# Nanobody substitutions against an acyl-CoA synthetase

The target is an acyl-CoA synthetase from Alphaproteobacteria, possibly a single domain of it.

Target sequence: MAKLHELAKVIRSKNAGALLLTLDIMFDNEEAYRTVFDSGVLSPRKIASLYNLSDNQVEIIAFEVALAIKITIPRHTTAGSPGDSDVYGAQQHAPLLDLEITSG

Starting nanobody, numbered sequentially like the target: QVQLQESGGGLVQPGGSLRLSCAASGSSLSYFIVGWYRQAPGKQREPVAISMRGGGTHYAEPVKGRFTISRDNAQNKVYLQMNSLKPEDTAVYYCWLFGPRTDGESWGQGTQVTVSS

Modelled complex:
Amino acid sequence: MAKLHELAKVIRSKNAGALLLTLDIMFDNEEAYRTVFDSGVLSPRKIASLYNLSDNQVEIIAFEVALAIKITIPRHTTAGSPGDSDVYGAQQHAPLLDLEITSG
Amino acid sequence: QVQLQESGGGLVQPGGSLRLSCAASGSSLSYFIVGWYRQAPGKQREPVAISMRGGGTHYAEPVKGRFTISRDNAQNKVYLQMNSLKPEDTAVYYCWLFGPRTDGESWGQGTQVTVSS
């Protein structure tokens, strides 16, 4: 059993316009990628739970050749608005870091 | 390469309704997250609403409960139903597409909405 940040080379977030976040998970070897992808843990339901969203608000794309997984979700706080503590969306990946990866 | 054309703007009294339409050509809307932005004179362009490809929606706070985004992938159109319109809704409204696979954006030309007595 491992945490996502222990298997991924890069976990990053960024804004996609003012109302969307993109979360990128990149791996430097196929074994780590397969471990995470095949576990099924990166699902719309799990991501929705972590970010307080509905399942149909979560989009997940796997780029197998690039050993990457991209997640696109709505941002609860509009980028740059009052109360936004992360204007560029660069720290929104934190809920993913300690996500437990279990072999199925 | 996708082209967007908005329509349905116009002059309406406060409390009235309008339905904006955006026709896409050159690609299927099913590949995109779609949305609406608006820009009032002298202000920054701001987001209004988005529709995820899976059907989920999200709205900016000033329009929640009054505006509804919808899409018709078969006709390649996006709509914005605007109810209970206020003078502060006066703006040019832009249709917007985002490609989640490519991070690419496309913008329409805009349609004017004016809410005035």

All structures and binding outcomes here are computational predictions, and none has been measured.

## 1. Positions 100 and 101

The starting nanobody is the template until a variant betters it. With threonine in place of Pro100 and proline in place of Arg101, both in CDR3, predicted binding is impaired. Both positions lose the target's Ile61, and residue 100 trades its backbone hydrogen bond to the target's Lys70 for simple packing. Either loss could matter.

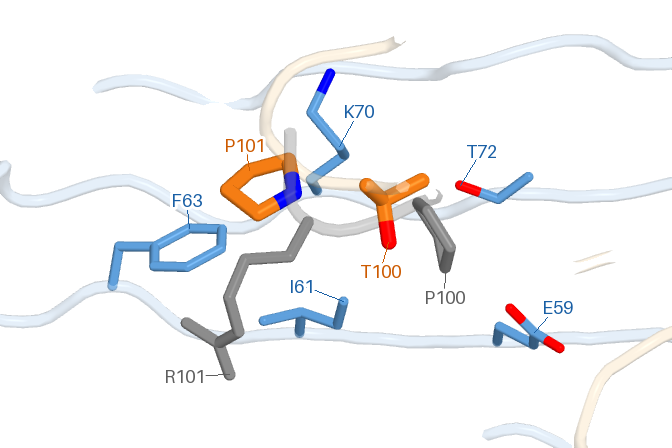
Threonine at 100 and proline at 101 near the target's Ile61, Phe63 and Lys70, with old side chains gray, new ones orange and target residues blue. These views use one predicted model apiece and draw its polar contacts as dashes; only those that persist from model to model count as bonds in the text.

## 2. Positions 54 and 101

With alanine in place of Gly54 in CDR2 and proline in place of Arg101, the modelled interface is likely worse than the template's. Ala54 settles against the target's Asn56, and Pro101 keeps arginine's partners. However, neighbouring Pro100 loses its hydrogen bond to the target's Lys70, perhaps because consecutive prolines constrain the loop.

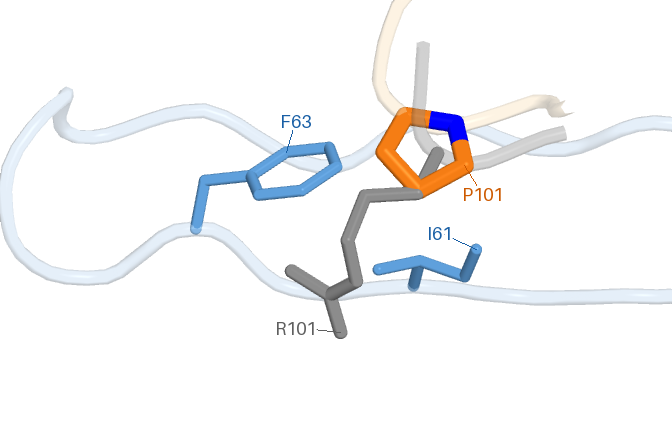
Proline at 101 with the target's Ile61 and Phe63.

## 3. Positions 50 and 100

On this prediction, serine in place of Ile50 in CDR2 and methionine in place of Pro100 would weaken binding. Methionine adds contacts with the target's Glu59 and Thr72, but serine hardly reaches the target's Leu19 and Leu20, which isoleucine covered. Uncovering those leucines may outweigh the gain.

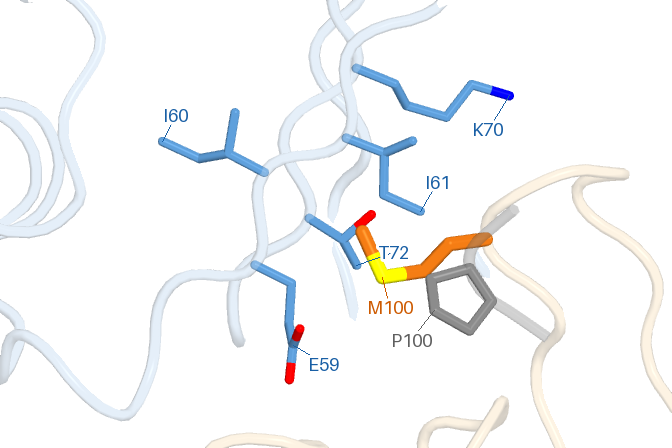
Methionine at 100 with the target's Glu59, Ile61, Lys70 and Thr72.

## 4. Positions 53 and 55

Isoleucine in place of Arg53 and serine in place of Gly55, both in CDR2, impair predicted binding. Residue 53 keeps its packing and backbone hydrogen bond with the target's Glu59 but loses the salt bridge. Serine, like glycine, only grazes the target's Asn56, so it seems to offer little compensation.

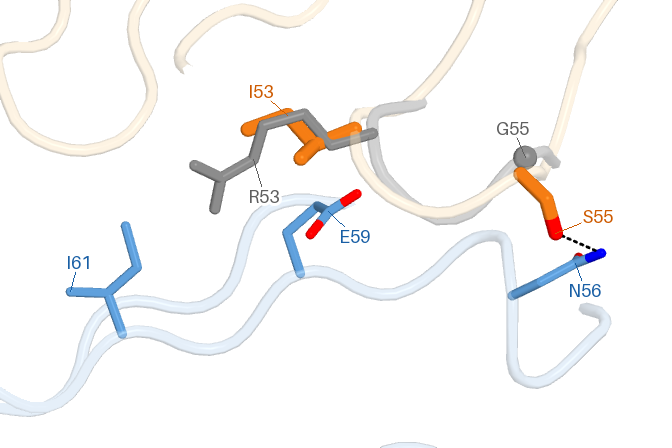
Isoleucine at 53 and serine at 55 with the target's Asn56 and Glu59.

## 5. Positions 55 and 103

Leucine in place of Gly55 and isoleucine in place of Asp103 in CDR3 give a predicted interface far worse than the template's. The variant cannot be placed reliably on the target. Asp103 paired with the target's Lys14 and Lys70, which a hydrocarbon side chain cannot do, though leucine may also strain the CDR2 turn.

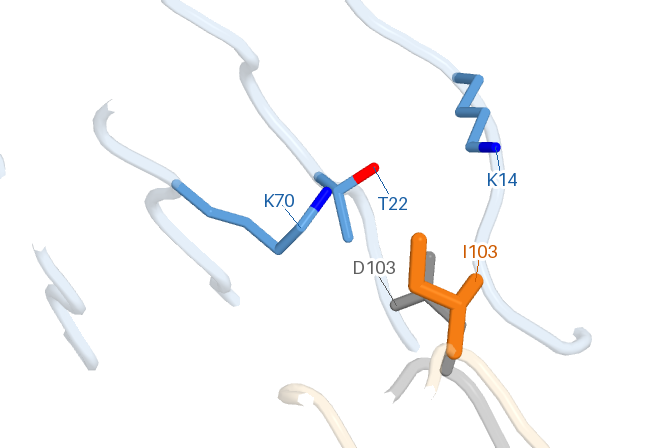
Isoleucine at 103 with the target's Lys14 and Lys70.

## 6. Positions 52 and 96

Leucine in place of Met52 in CDR2 and methionine in place of Trp96 in CDR3 are expected to make binding much weaker. No dependable pose emerges. Both original residues lay against the target's Leu20, and Met52 also reached its Gln57, Glu59, Thr72 and Pro74. Branched leucine may fit poorly there, or the tryptophan ring may be missed.

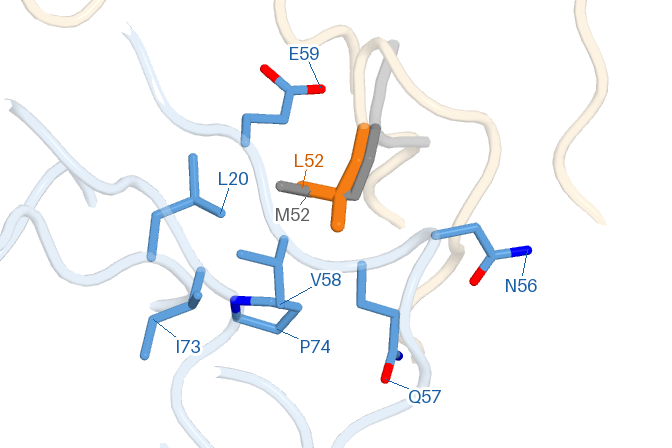
Leucine at 52, laid onto the template's pose, with the target's Leu20, Gln57, Glu59 and Pro74.

## 7. Positions 32, 52, 54 and 101

This variant has tyrosine in place of Phe32, phenylalanine in place of Met52, alanine in place of Gly54 and tyrosine in place of Arg101. Predicted binding is impaired. Residue 32 in CDR1 stays off the target, Ala54 meets the target's Asn56, and Tyr101 retains arginine's partners. Phe52 loses the target's Glu59 and Thr72, suggesting that a rigid ring follows this surface less well than a flexible chain.

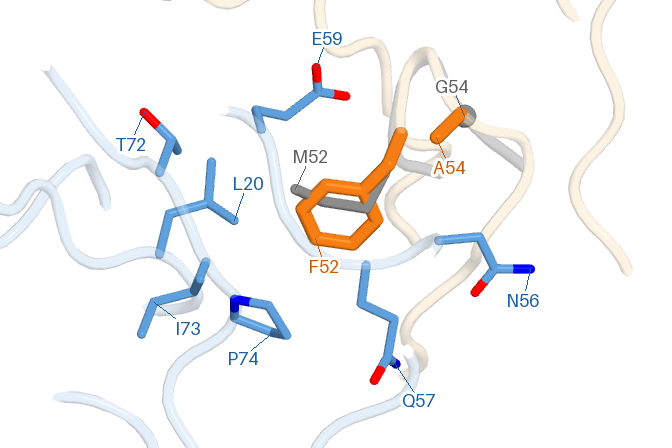
Phenylalanine at 52 and alanine at 54 with the target's Leu20, Asn56, Glu59 and Thr72.

## 8. Positions 33 and 100

With methionine in place of Ile33 in CDR1 and phenylalanine in place of Pro100, the computed interface is far worse than the template's. Its placement is uncertain. Ile33 touched the target's Leu20 and Glu59, while Pro100 sat by its Ile61 and Lys70. An aromatic ring may crowd that second site, but the effects cannot be separated.

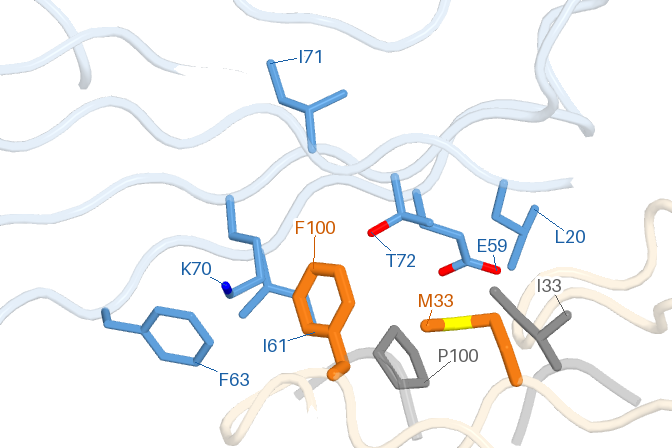
Phenylalanine at 100 and methionine at 33 with the target's Leu20, Glu59, Ile61 and Lys70.

## 9. Positions 54 and 56

On this prediction, aspartate in place of Gly54 and threonine in place of Gly56 would weaken binding greatly. No convincing complex forms. The binder's Gly56 made a backbone-to-backbone hydrogen bond with the target's Asn56, in a geometry that branched threonine may resist. Aspartate could also be repelled by the target's Glu59.

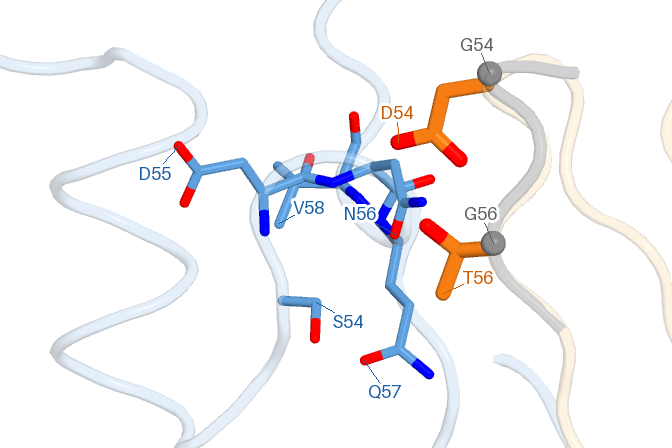
Aspartate at 54 and threonine at 56, laid onto the template's pose, with the target's Asp55, Asn56 and Gln57.

## 10. Positions 54 and 98

Alanine in place of Gly54 and tyrosine in place of Phe98 in CDR3 improve predicted binding. Ala54 rests on the target's Asn56 and gains a backbone hydrogen bond to its Glu59. Tyr98 keeps phenylalanine's contacts with the target's Ala16 and Leu20, and the contacts show no role for its hydroxyl. Alanine also appeared in two weaker variants, so credit stays with the pair. This variant becomes the template.

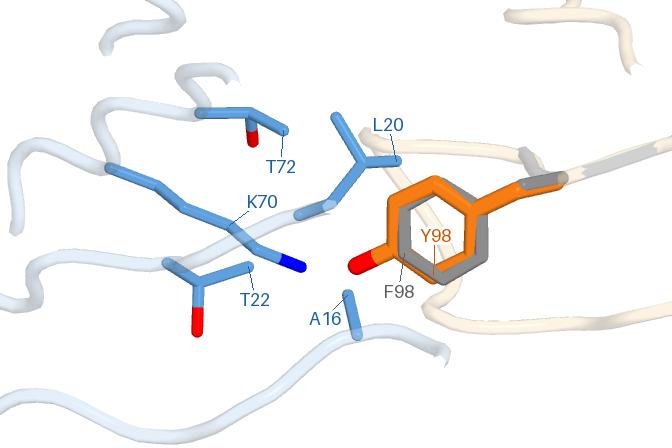
Tyrosine at 98 with the target's Ala16 and Leu20.

## 11. Positions 54, 98, 100 and 101

This variant has glycine in place of Ala54, arginine in place of Tyr98, tyrosine in place of Pro100 and asparagine in place of Arg101. Its predicted interface is far worse than the template's, with no trustworthy pose. Arginine brings charge to the target's nonpolar Ala16 and Leu20, and residue 100 again carries a bulky ring. Both are plausible causes, but neither is isolated.

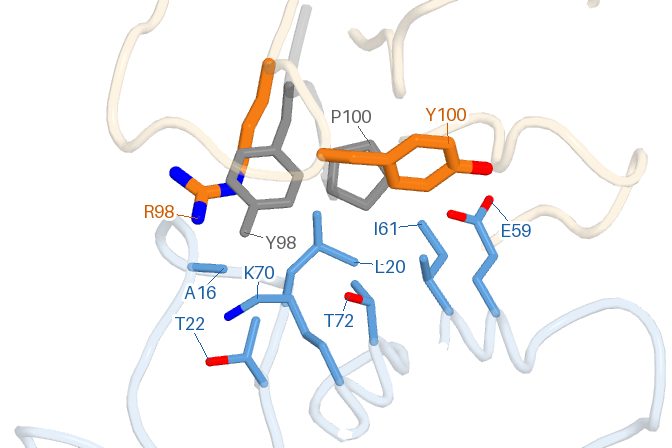
Arginine at 98 and tyrosine at 100 with the target's Ala16, Leu20, Ile61 and Lys70.

## 12. Positions 50 and 100

Glutamate in place of Ile50 and isoleucine in place of Pro100 are predicted to strengthen binding. Glu50 still lies against the target's Leu19 and Leu20, and now hydrogen-bonds to the backbone of its Ala18 and Leu19. Backbone NH groups suit a carboxylate, which may explain why charge is tolerated beside leucines. Ile100 keeps proline's contacts and adds packing on the target's Phe63 and Lys70. Both substitutions enter the template.

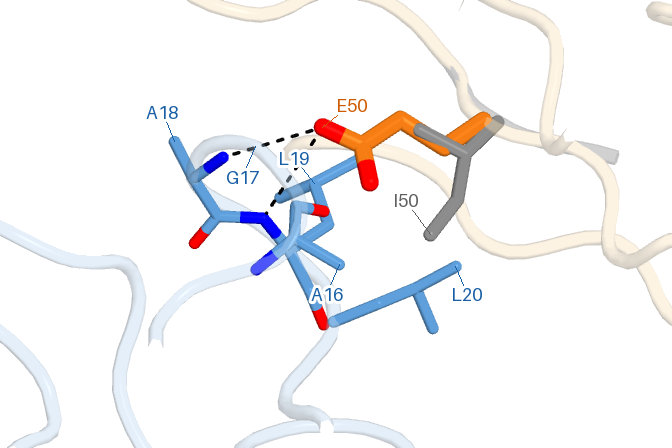
Glutamate at 50, with the old binder laid onto the new pose, beside the target's Gly17, Ala18, Leu19 and Leu20.

## 13. Positions 50, 98, 100 and 101

Isoleucine in place of Glu50, phenylalanine in place of Tyr98, proline in place of Ile100 and tyrosine in place of Arg101 impair predicted binding. Residue 50 loses its hydrogen bonds to the target's backbone, and residue 100 loses the target's Phe63. Added contacts from Phe98 to the target's Leu20 and Tyr101 to its Ile61 apparently do not compensate.

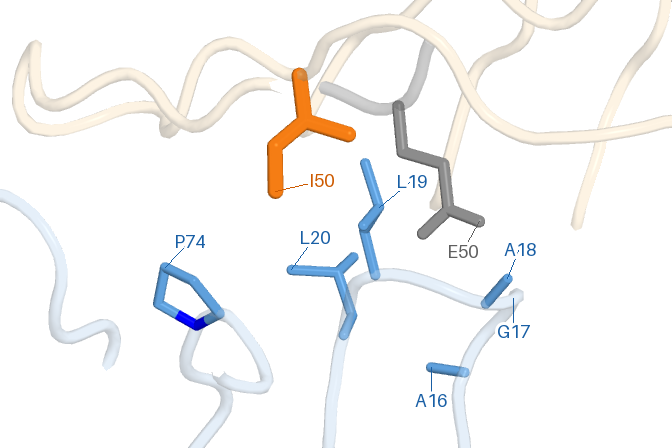
Isoleucine at 50 with the target's Ala18, Leu19, Leu20 and Pro74.

## 14. Positions 52 and 53

With lysine in place of Met52 and asparagine in place of Arg53, the modelled interface is likely about equal to the template's. Lysine's flexible chain keeps the target's Leu20, Glu59 and Thr72, though not its Gln57 or Ile73. In this template Arg53 already lacks its salt bridge, and asparagine preserves the backbone bond to the target's Glu59 and contact with its Ile61. Neither substitution is kept.

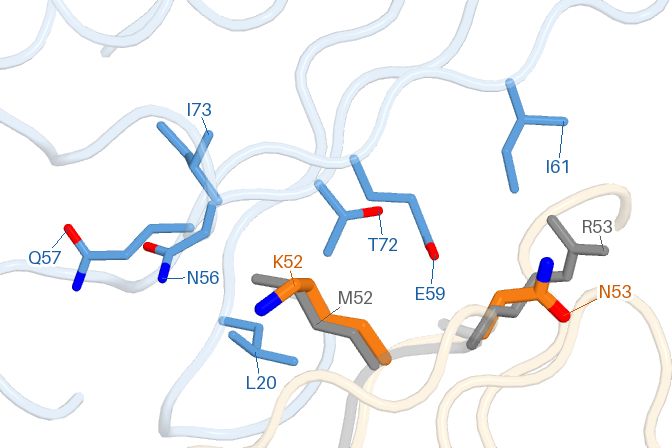
Lysine at 52 and asparagine at 53 with the target's Leu20, Glu59, Ile61 and Thr72.

## 15. Positions 33, 53, 59 and 103

This variant has arginine in place of Ile33, lysine in place of Arg53, tryptophan in place of Tyr59 and serine in place of Asp103. Predicted binding is much weaker, and the pose is unresolved. Arginine puts charge where isoleucine met the target's Leu20, while serine cannot replace Asp103's salt bridges to the target's Arg12, Lys14 and Lys70. These seem likelier causes than conservative Lys53 or peripheral Trp59.

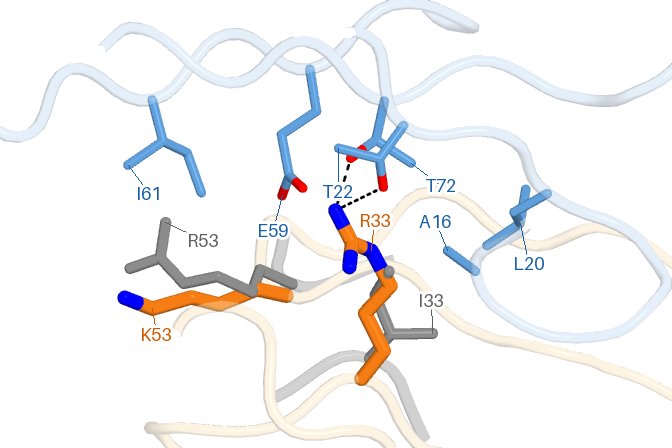
Arginine at 33 and lysine at 53 with the target's Leu20, Glu59 and Ile61.

## 16. Positions 59, 98, 101 and 103

Arginine in place of Tyr59, glutamate in place of Tyr98, glutamine in place of Arg101 and isoleucine in place of Asp103 impair predicted binding. The binder's residue 59 remains marginal, but CDR3 largely lets go. Glu98 only brushes the target's Ala16, Gln101 leaves its Phe63, and Ile103 has no steady partner. Even unchanged Ile100 loses the target's Ile61, Phe63 and the Lys70 hydrogen bond, suggesting that the loop's contacts support one another.

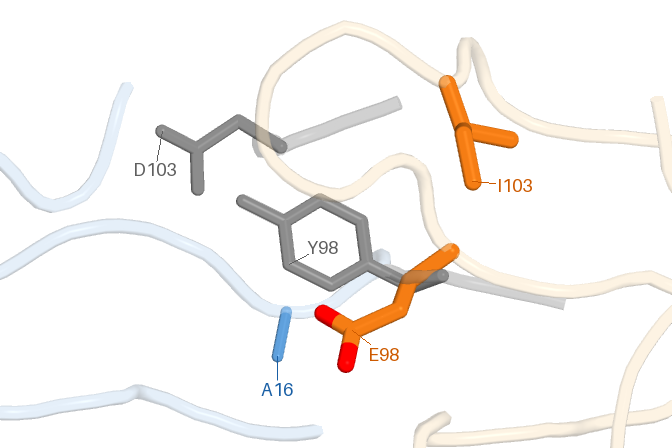
Isoleucine at 103 and glutamate at 98, with the old binder laid onto the new pose, and the target's Ala16.

## 17. Positions 31, 33, 53 and 100

This variant has phenylalanine in place of Tyr31, phenylalanine in place of Ile33, leucine in place of Arg53 and valine in place of Ile100. Its predicted interface is likely better than the template's. In CDR1, Phe31 newly engages the target's Phe63, and Phe33 extends from the target's Leu20 to its Ala16 and Thr72. Leu53 keeps its backbone bond and lies against the target's Glu59 and Ile61, while Val100 gives up Ile61. Broader nonpolar coverage probably explains the gain, and all four substitutions are kept.

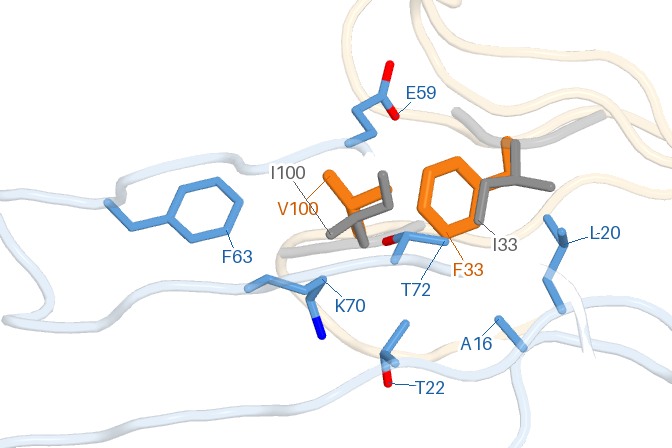
Valine at 100 and phenylalanine at 33 with the target's Ala16, Leu20, Phe63, Lys70 and Thr72.

## The resulting design

The best design combines Phe31, Phe33, Glu50, Leu53, Ala54, Tyr98 and Val100. Its modelled pose is confident, and its predicted binding is far better than the starting nanobody's.

Final sequence: QVQLQESGGGLVQPGGSLRLSCAASGSSLSFFFVGWYRQAPGKQREPVAESMLAGGTHYAEPVKGRFTISRDNAQNKVYLQMNSLKPEDTAVYYCWLYGVRTDGESWGQGTQVTVSS

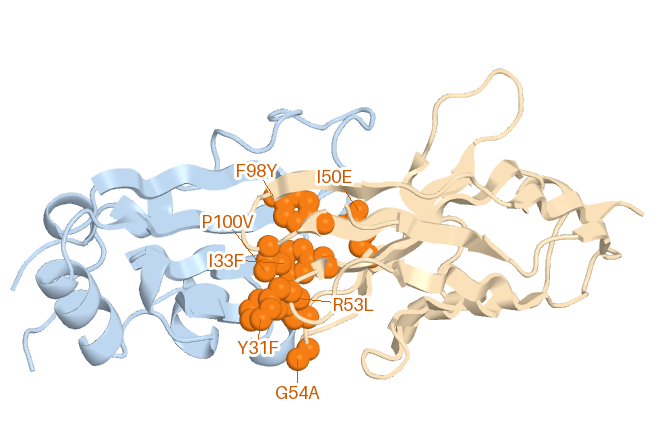
The final complex, with the target pale blue, the binder pale orange and side chains that differ from the start as orange spheres.

## What the predictions favor

Around the target's Ala16 to Leu20, the predictions favor aromatic binder residues at 33, 96 and 98, with glutamate at 50 bonding to the backbone. Framework residues Tyr37 and Pro47 also hold this loop.

Beside the target's Glu59, they favor a long, flexible side chain at binder position 52 and backbone hydrogen bonds from Leu53, Ala54 and Gly55. A positive charge at 53 appears dispensable in the later templates.

Near the target's Phe63 and Lys70, they favor Phe31, valine or isoleucine at 100, and retention of Arg101. The binder's Asp103 complements the target's Arg12, Lys14 and Lys70 despite the target's nearby Asp24.

They disfavor removing that aspartate, rings at 100, charge at 33 or 98, serine at 50, proline at 101, and anything larger than alanine at 54 to 56. Every substitution was tested alongside others, so these preferences remain inferences.